Editing a minibinder against NosA

The target is the type III export apparatus protein NosA from Vibrionaceae.

Target sequence: MLDQMMKSLAVTLGVEDFIASNNGSYDIEVDQMSLTIRKQSSWLVWETVLPFQFEQHLNYQQEQALKHCMQLSLKTLRNAQSTLTVDHNNQLMVQGKMSMVNAAQEEFYSQLSQHVNLVAQFSDLLEHQSVNHSVNHRVWIP

Starting minibinder: SSNPNETLPEVFLRLWQEIMAEIIEALRNGDKEIQEDLSLILTHLMDSLKEVAETSGLRKDIYDFIKDVLDKVELPSKKEHKERAEKEFGN

Predicted starting complex, target first:
């Protein structure tokens, strides 16, 4: 049950219980990253929309950075179930999932931790070495 | 080279096609360990793309392309990977 897994997650993180939306999904924030967690059929699904706005089209450097993120996503799939994709609003997002059949809380925590790390790496690569603040992206473990 | 009329989903599809072509070439030239690693990676990618194709409109043709790659590659555990994919896509 997603509610029980989210309650256990809050205990592990040492925070107050997360509150579900009316549709049963959870919108949480981890290290300033938005994370939506929901049940879909027999899957537990988690998503982060990346805060990158590409103008009307990508320039060459942006395309190469995106390709690198996609390649990195492939290299991490041995351990992580999160991958880079495009949502229905044409925004980049990182989406992961696991089967709820025999789901282990430890695996759920591990997958979310790896998801956060991957989002941070994509943010660094897509960067938005914009200007004044792209010095050090830290990898956070929830 | 970039195309100013391409949308983000179109760029994403084109880049996946480039990456998959590179993976196919690596499979043909790689050793057994590389082939086993790529089989696992492609299976996980299929699982991830199925969810997106069903819910967000990411291109079915990326899914179909990856499925074609897996069907054509002779891997030691091809039966096991196929059974896992059917289990995860079925319900």
């Amino acid at each position: 049950m997603l509610d029980q897994m989210m309650k256990s997650l809050a205990v592990t993180l040492g925070v107050e219980d997360f509150i579900a939306s009316n549709n049963g999904s959870y919108d949480i924030e981890v290290d300033q990253m938005s994370l939506t967690i929901r049940k879909q059929s027999s899957w537990l699904v988690w998503e982060t929309v990346l805060p990158f706005q590409f103008e009307q089209h990508l320039n060459y450097q942006q395309e190469q950075a995106l390709k690198h993120c996609m390649q990195l996503s492939l290299k991490t799939l041995r351990n992580a179930q999160s991958t880079l994709t495009v949502d229905h609003n044409n925004q980049l997002m990182v989406q992961g999932k696991m089967s709820m059949v025999n789901a282990a809380q430890e695996e759920f925590y591990s997958q979310l931790s790896q998801h956060v790390n991957l989002v941070a790496q994509f943010s660094d690569l897509l960067e938005h070495q914009s200007v004044n603040h792209s010095v050090n992206h830290r990898v956070w473990i929830p | 080279s970039s195309n100013p009329n391409e949308t983000l989903p179109e760029v994403f599809l084109r880049l996946w096609q480039e990456i998959m072509a590179e993976i196919i070439e690596a499979l043909r030239n790689g050793d057994k360990e590389i082939q086993e690693d790529l089989s696992l990676i492609l299976t996980h990618l299929m699982d991830s793309l199925k969810e997106v194709a069903e819910t967000s409109g990411l291109r079915k043709d990326i899914y179909d392309f990856i499925k074609d790659v897996l069907d054509k590659v002779e891997l030691p555990s091809k039966k096991e990977h196929k059974e896992r994919a059917e289990k995860e896509f079925g319900n």

Every structure and binding effect described here is a computed prediction, not a measurement.

Round 1 tried V11I+V52H. Val11, in the binder's first helix, lay against target Glu63, and Val52, in its second, against target Thr85. Introduced into this binder, the pair was predicted to be neutral for binding. Ile11 additionally reached target Leu58, while His52 moved to target Met93 and Gln95, hydrogen bonding to the latter. The added contacts brought no net benefit, so the starting sequence remained the working design.

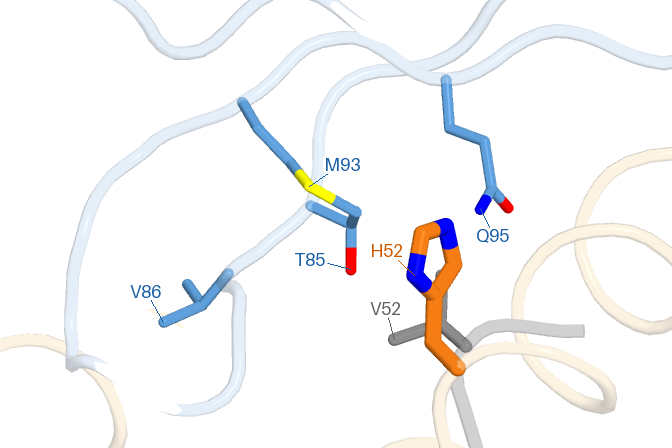
V52H beside target Thr85, Val86, Met93 and Gln95, with the old side chain gray, the new one orange and target residues blue. In every panel, a dashed line is a polar contact in that particular model; the text counts only contacts that most of the models share.

Round 2 tried F12L+I23E, both in the first helix. Binder Phe12 covered target Leu66, Met70, Leu84, Thr85, Val86 and Leu92, whereas Ile23 only grazed target Leu74. Against the working design, computed binding was flat. Leu12 retained Leu66, Met70 and Leu92, and Glu23 settled against Leu74, suggesting that the aromatic ring was dispensable or its loss was offset. Neither edit was kept.

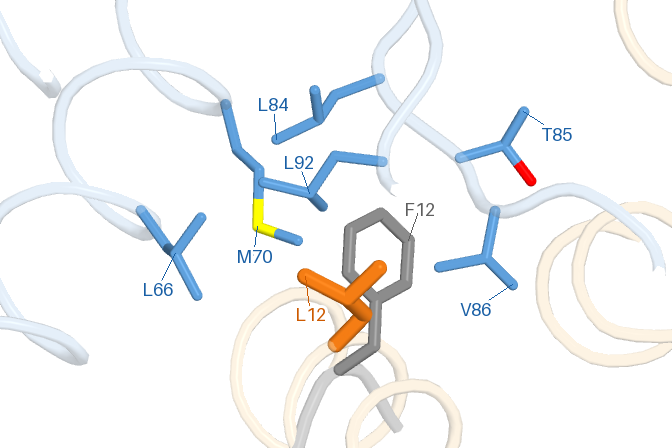
F12L with target Leu66, Met70, Leu84, Thr85, Val86 and Leu92.

Round 3 tried N3Y in the binder's opening loop, where Asn3 brushed target His57. The edit was expected to leave binding about as tight as before. Tyr3 found no lasting partner, and binder Pro4 lost its contact with His57. The ring apparently had nothing to offer there and was dropped.

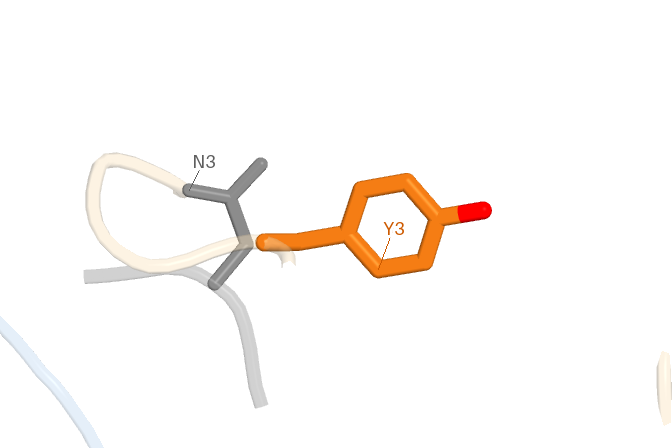
N3Y, with no target residue near enough to draw.

Round 4 tried P4G+F12H. Binder Pro4 rested on target His57, and Phe12 spanned the largely hydrophobic patch between the target's helix and strands. Together, the edits were a large predicted improvement and entered the working design. The Gly4 backbone hydrogen bonded to His57. His12 lay against target Met70, Thr85 and Val86 and bonded to the backbone of target Leu84, while binder His44 gained a bond to the backbone of target Leu77. Glycine may have freed the loop, and histidine can satisfy a polar backbone group as phenylalanine cannot, but their contributions were not separated.

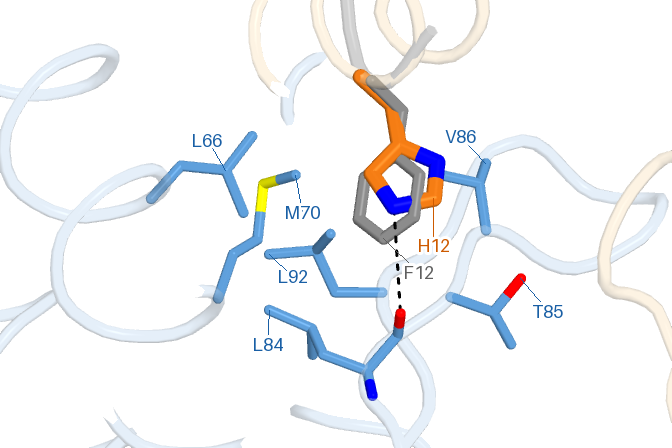
F12H with target Leu66, Met70, Leu84, Thr85, Val86 and Leu92.

Round 5 tried H44Q+L58S. Besides its hydrogen bond, binder His44 leaned on target Leu77, while the binder's loop residue Leu58 skimmed target Thr85. The computed outcome was level with the working design, and the pair was set aside. Gln44 hardly reached Leu77 and Ser58 just grazed target Val86, so the His44 bond seemed nonessential.

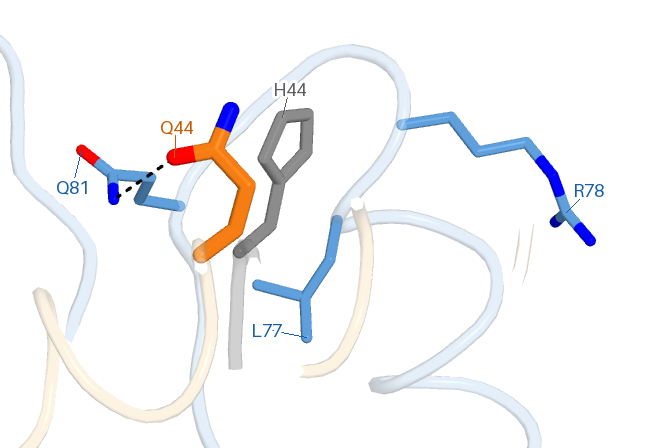
H44Q with target Leu77, Arg78 and Gln81.

Round 6 tried V11H, replacing the binder valine beside target Glu63. This probably left the binder holding far less tightly, by prediction, and it was discarded. His11 touched target Leu58 and hydrogen bonded to Glu63, but binder Leu8 lost target Leu58 and binder Ile41 lost target Leu77. Since isoleucine had been tolerated in round 1, a polar ring may have disturbed packing that suited a branched aliphatic residue.

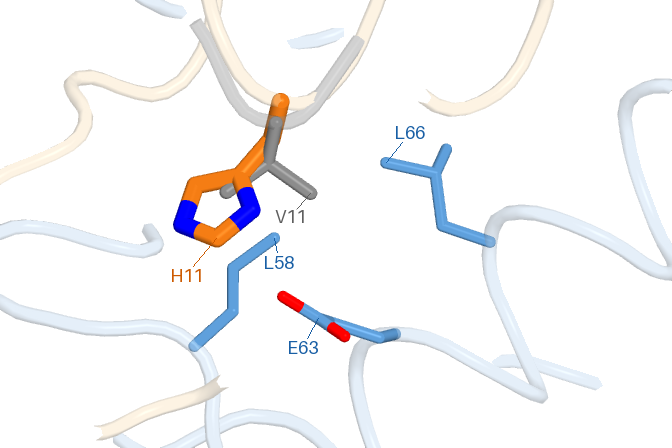
V11H with target Leu58, Glu63 and Leu66.

Round 7 tried E6I in the opening loop, where binder Glu6 sat near the similarly charged target Glu63. The edit was a predicted setback and was not kept. Ile6 scarcely touched target His57 and Leu58, binder Pro9 lost target Val86, and His12 lost its backbone bond. Any relief from repulsion was perhaps outweighed by a change in how the loop sat.

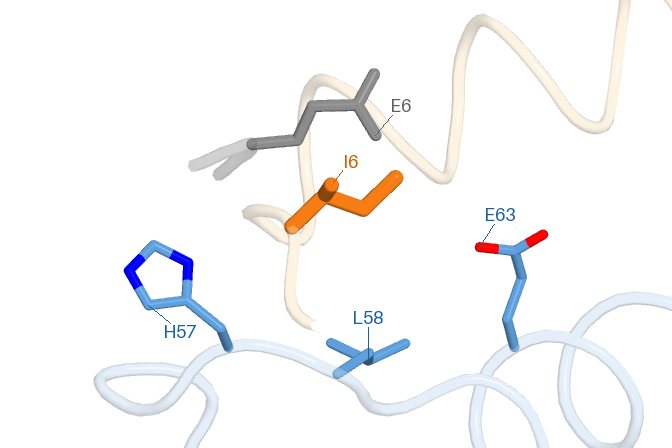
E6I with target His57, Leu58 and Glu63.

Round 8 tried E6Q+I19K. Binder Glu6 again neighbored target Glu63, and first-helix Ile19 nestled against target Lys67, Met70 and Gln71. Compared with the working design, computed binding was strongly negative, and the pair was rejected. The variant could not be placed reliably, leaving its contacts unknown. A positive charge in a hydrophobic spot beside Lys67 is a plausible cause, though E6Q may share the blame.

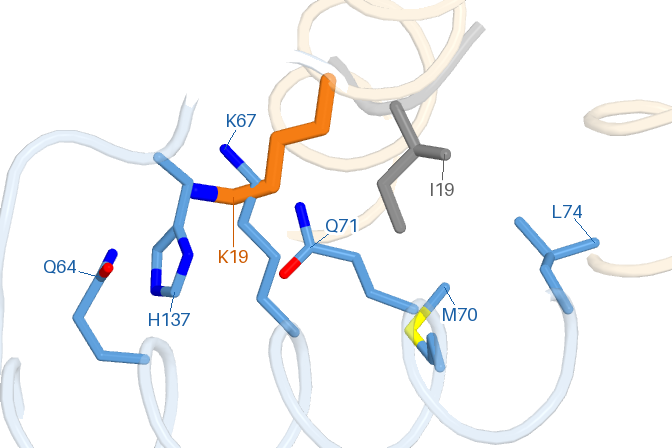
I19K, with the variant overlaid on the earlier design's pose, near target Gln64, Lys67, Met70, Gln71, Leu74 and His137.

Round 9 tried E22L, at a first-helix glutamate that formed a salt bridge with target Lys67. The binder was expected to hold just as tightly. Leu22 made no persistent contact, so the bridge was probably expendable, perhaps because binder Glu18 also paired with Lys67. The working design kept Glu22.

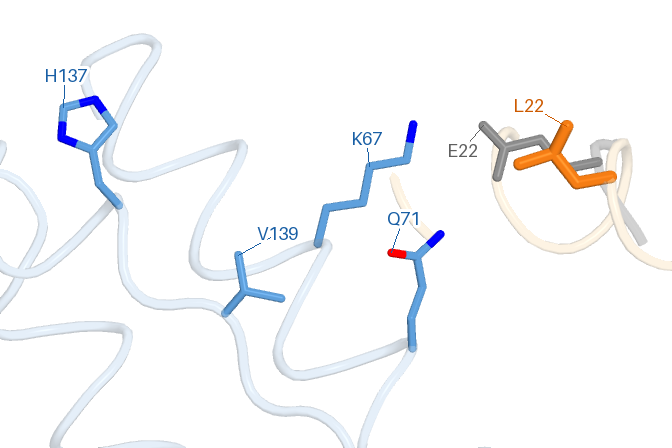
E22L with target Lys67, Gln71, His137 and Val139.

Round 10 tried L15M. Binder Leu15 sat in the first helix against target Leu66, Lys67 and Met70. In this binder, the edit was a setback for modelled binding and was left out. Met15 held Lys67 and Met70 but lost Leu66, suggesting that an unbranched, flexible chain filled the site less well.

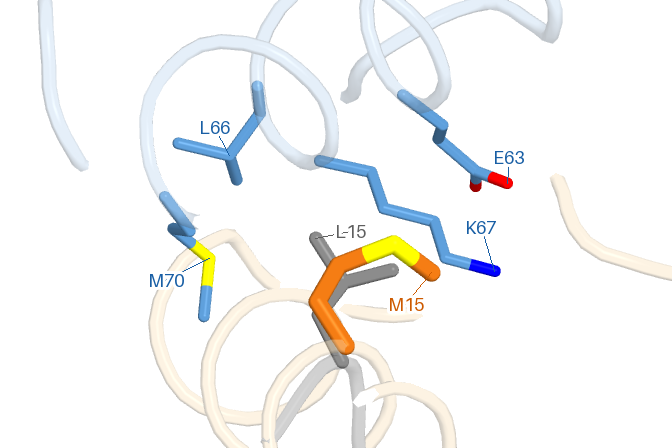
L15M with target Glu63, Leu66, Lys67 and Met70.

Round 11 tried T7S+E51L. The binder's loop residue Thr7 had no regular partner, and second-helix Glu51 lay on target Trp43. The computed outcome was positive, and both joined the working design. Ser7 remained unengaged, while Leu51 contacted Trp43 and target Lys97. Binder Leu8, Val52 and Thr55 gained contacts, although His12 and His44 lost their bonds to the target backbone. Leucine may have suited the tryptophan better than a charged residue did, but neither edit was tested alone.

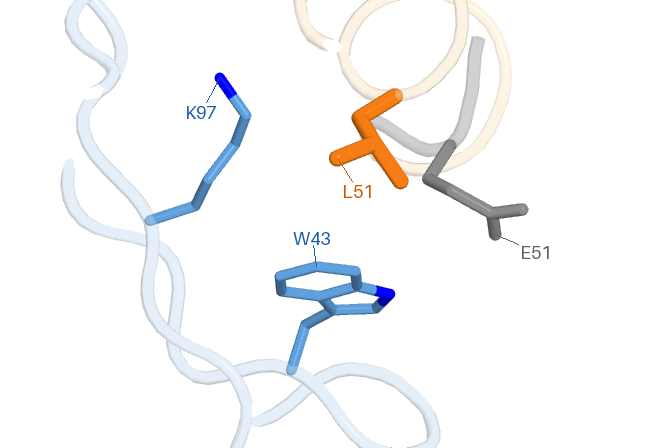
E51L with target Trp43 and Lys97.

Round 12 tried A85L in the binder's fourth helix, where Ala85 made no consistent target contact. It was predicted to tighten binding and was carried forward. Leu85 also stayed clear of the target, but the binder shifted position. His12 regained its bond to target Leu84, Ile41 returned to target Leu77, and His44 bonded to target Ser73, while some other packing was lost. The effect was presumably indirect, and the contacts do not reveal its cause.

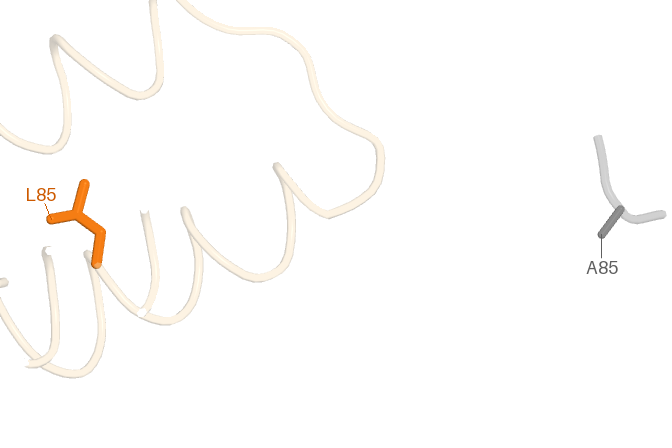
A85L, with the old binder overlaid on the new pose and no target residue near enough to draw.

Round 13 tried N5L+L15I. The binder's loop residue Asn5 brushed target His57, and Leu15 contacted target Leu66, Lys67 and Met70. The pair was a neutral change for predicted binding and was not adopted. Leu5 settled on His57 as Gly4 lost its bond there, possibly an even trade. Unlike methionine, Ile15 preserved all of leucine's partners, consistent with a preference for branching.

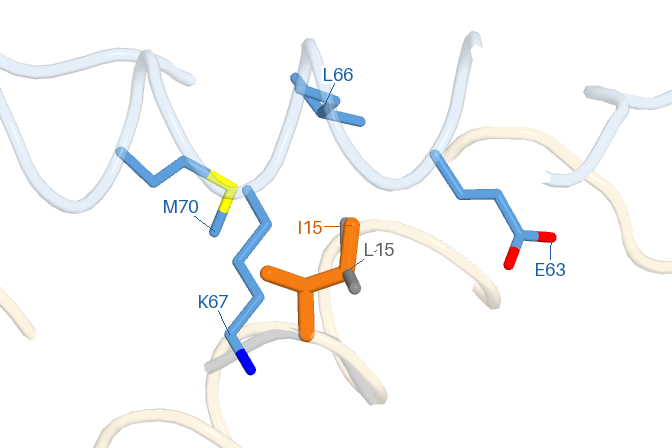
L15I with target Glu63, Leu66, Lys67 and Met70.

Round 14 tried E6D+E18R. Binder Glu6, still near target Glu63, now bonded to target His57 through its backbone, and Glu18 paired with target Lys67. Computed binding came out flat, so the working design stood. Asp6 kept the backbone bond without the close like-charge contact, while Arg18 gave up the salt bridge and only grazed Glu63. Either the effects cancelled or both mattered little.

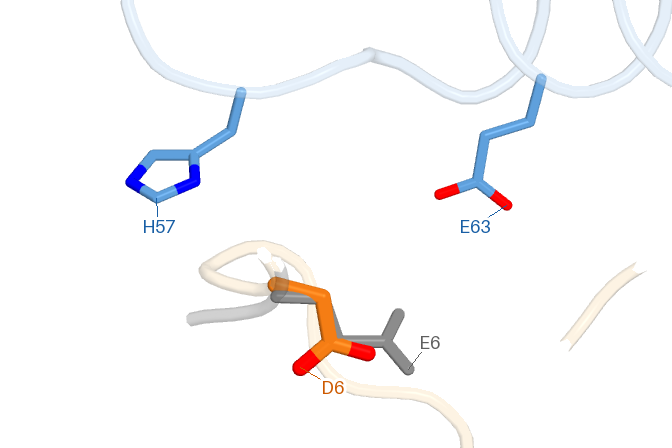
E6D with target His57 and Glu63.

Round 15 tried L40I+S48H in the second helix. Binder Leu40 skimmed target Leu77 and Arg78. Ser48 sat against target Thr83 and hydrogen bonded to the Leu84 backbone and, through its own backbone, to Thr85. The pair was expected to weaken binding greatly and was discarded. Ile40 packed against Leu77, and His48 bonded to target Gln81 and Gln95 instead, while binder Gly4 lost its bond to His57 and His44 lost Ser73. Histidine was likely too bulky for serine's close approach to the strand, though L40I may have contributed.

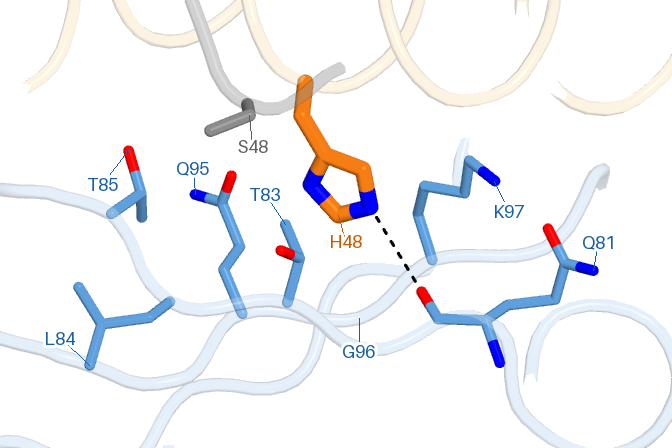
S48H with target Gln81, Thr83, Leu84, Thr85, Gln95, Gly96 and Lys97.

Round 16 tried I23R+E36Q. Binder Ile23 and second-helix Glu36 just reached target Leu74 and Arg78, respectively. The pair was predicted to be neutral and was not kept. Both replacements made only glancing contacts, as would be expected at the interface rim.

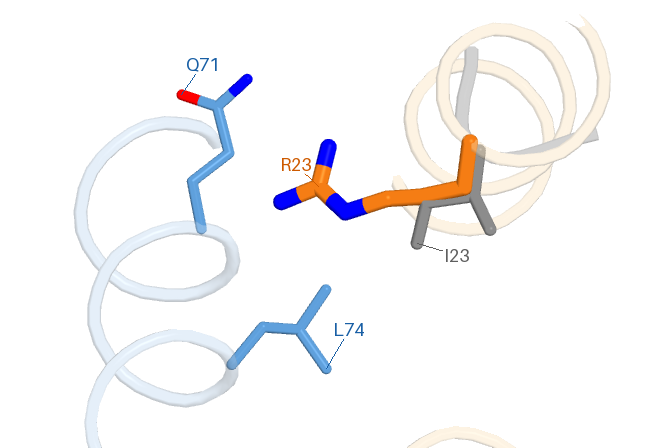
I23R with target Gln71 and Leu74.

The best design was the one from round 12, carrying P4G+T7S+F12H+E51L+A85L, and its predicted binding was far better than the start's.

Final sequence: SSNGNESLPEVHLRLWQEIMAEIIEALRNGDKEIQEDLSLILTHLMDSLKLVAETSGLRKDIYDFIKDVLDKVELPSKKEHKERLEKEFGN

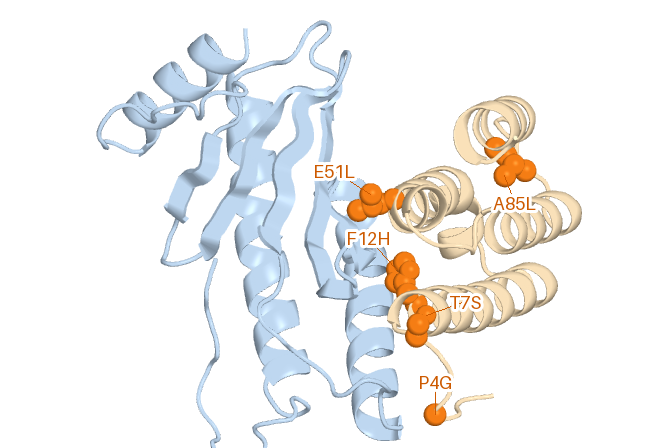
The final complex, with the target pale blue, the binder pale orange and side chains that differ from the start as orange spheres.

The predictions favor a hydrophobic face with a few well-placed polar groups. Binder Leu8, Pro9, Leu15, Trp16, Ile19 and Ile41 cover the target from Leu58, Val86 and Leu92 across to Leu66, Met70, Leu74 and Leu77, although only positions 15 and 19 of these were edited. Branched aliphatic side chains suit binder positions 11 and 15. Binder His12 and the small Ser48 hydrogen bond to the target's Leu84 backbone, and Gly4 lets the loop backbone meet target His57. Leucine is favored at binder position 85 and, as part of a pair, at 51, which ended up against target Asp87.

Salt bridges to target Glu63, Lys67, Arg78 and Lys97 complete the interface, though either bridge to Lys67 seemed individually expendable. The predictions argue against histidine at binder position 11, methionine at 15 and isoleucine at 6, where an acidic residue was acceptable. With less certainty, because the edits were paired, they also argue against lysine at 19 and bulk at 48.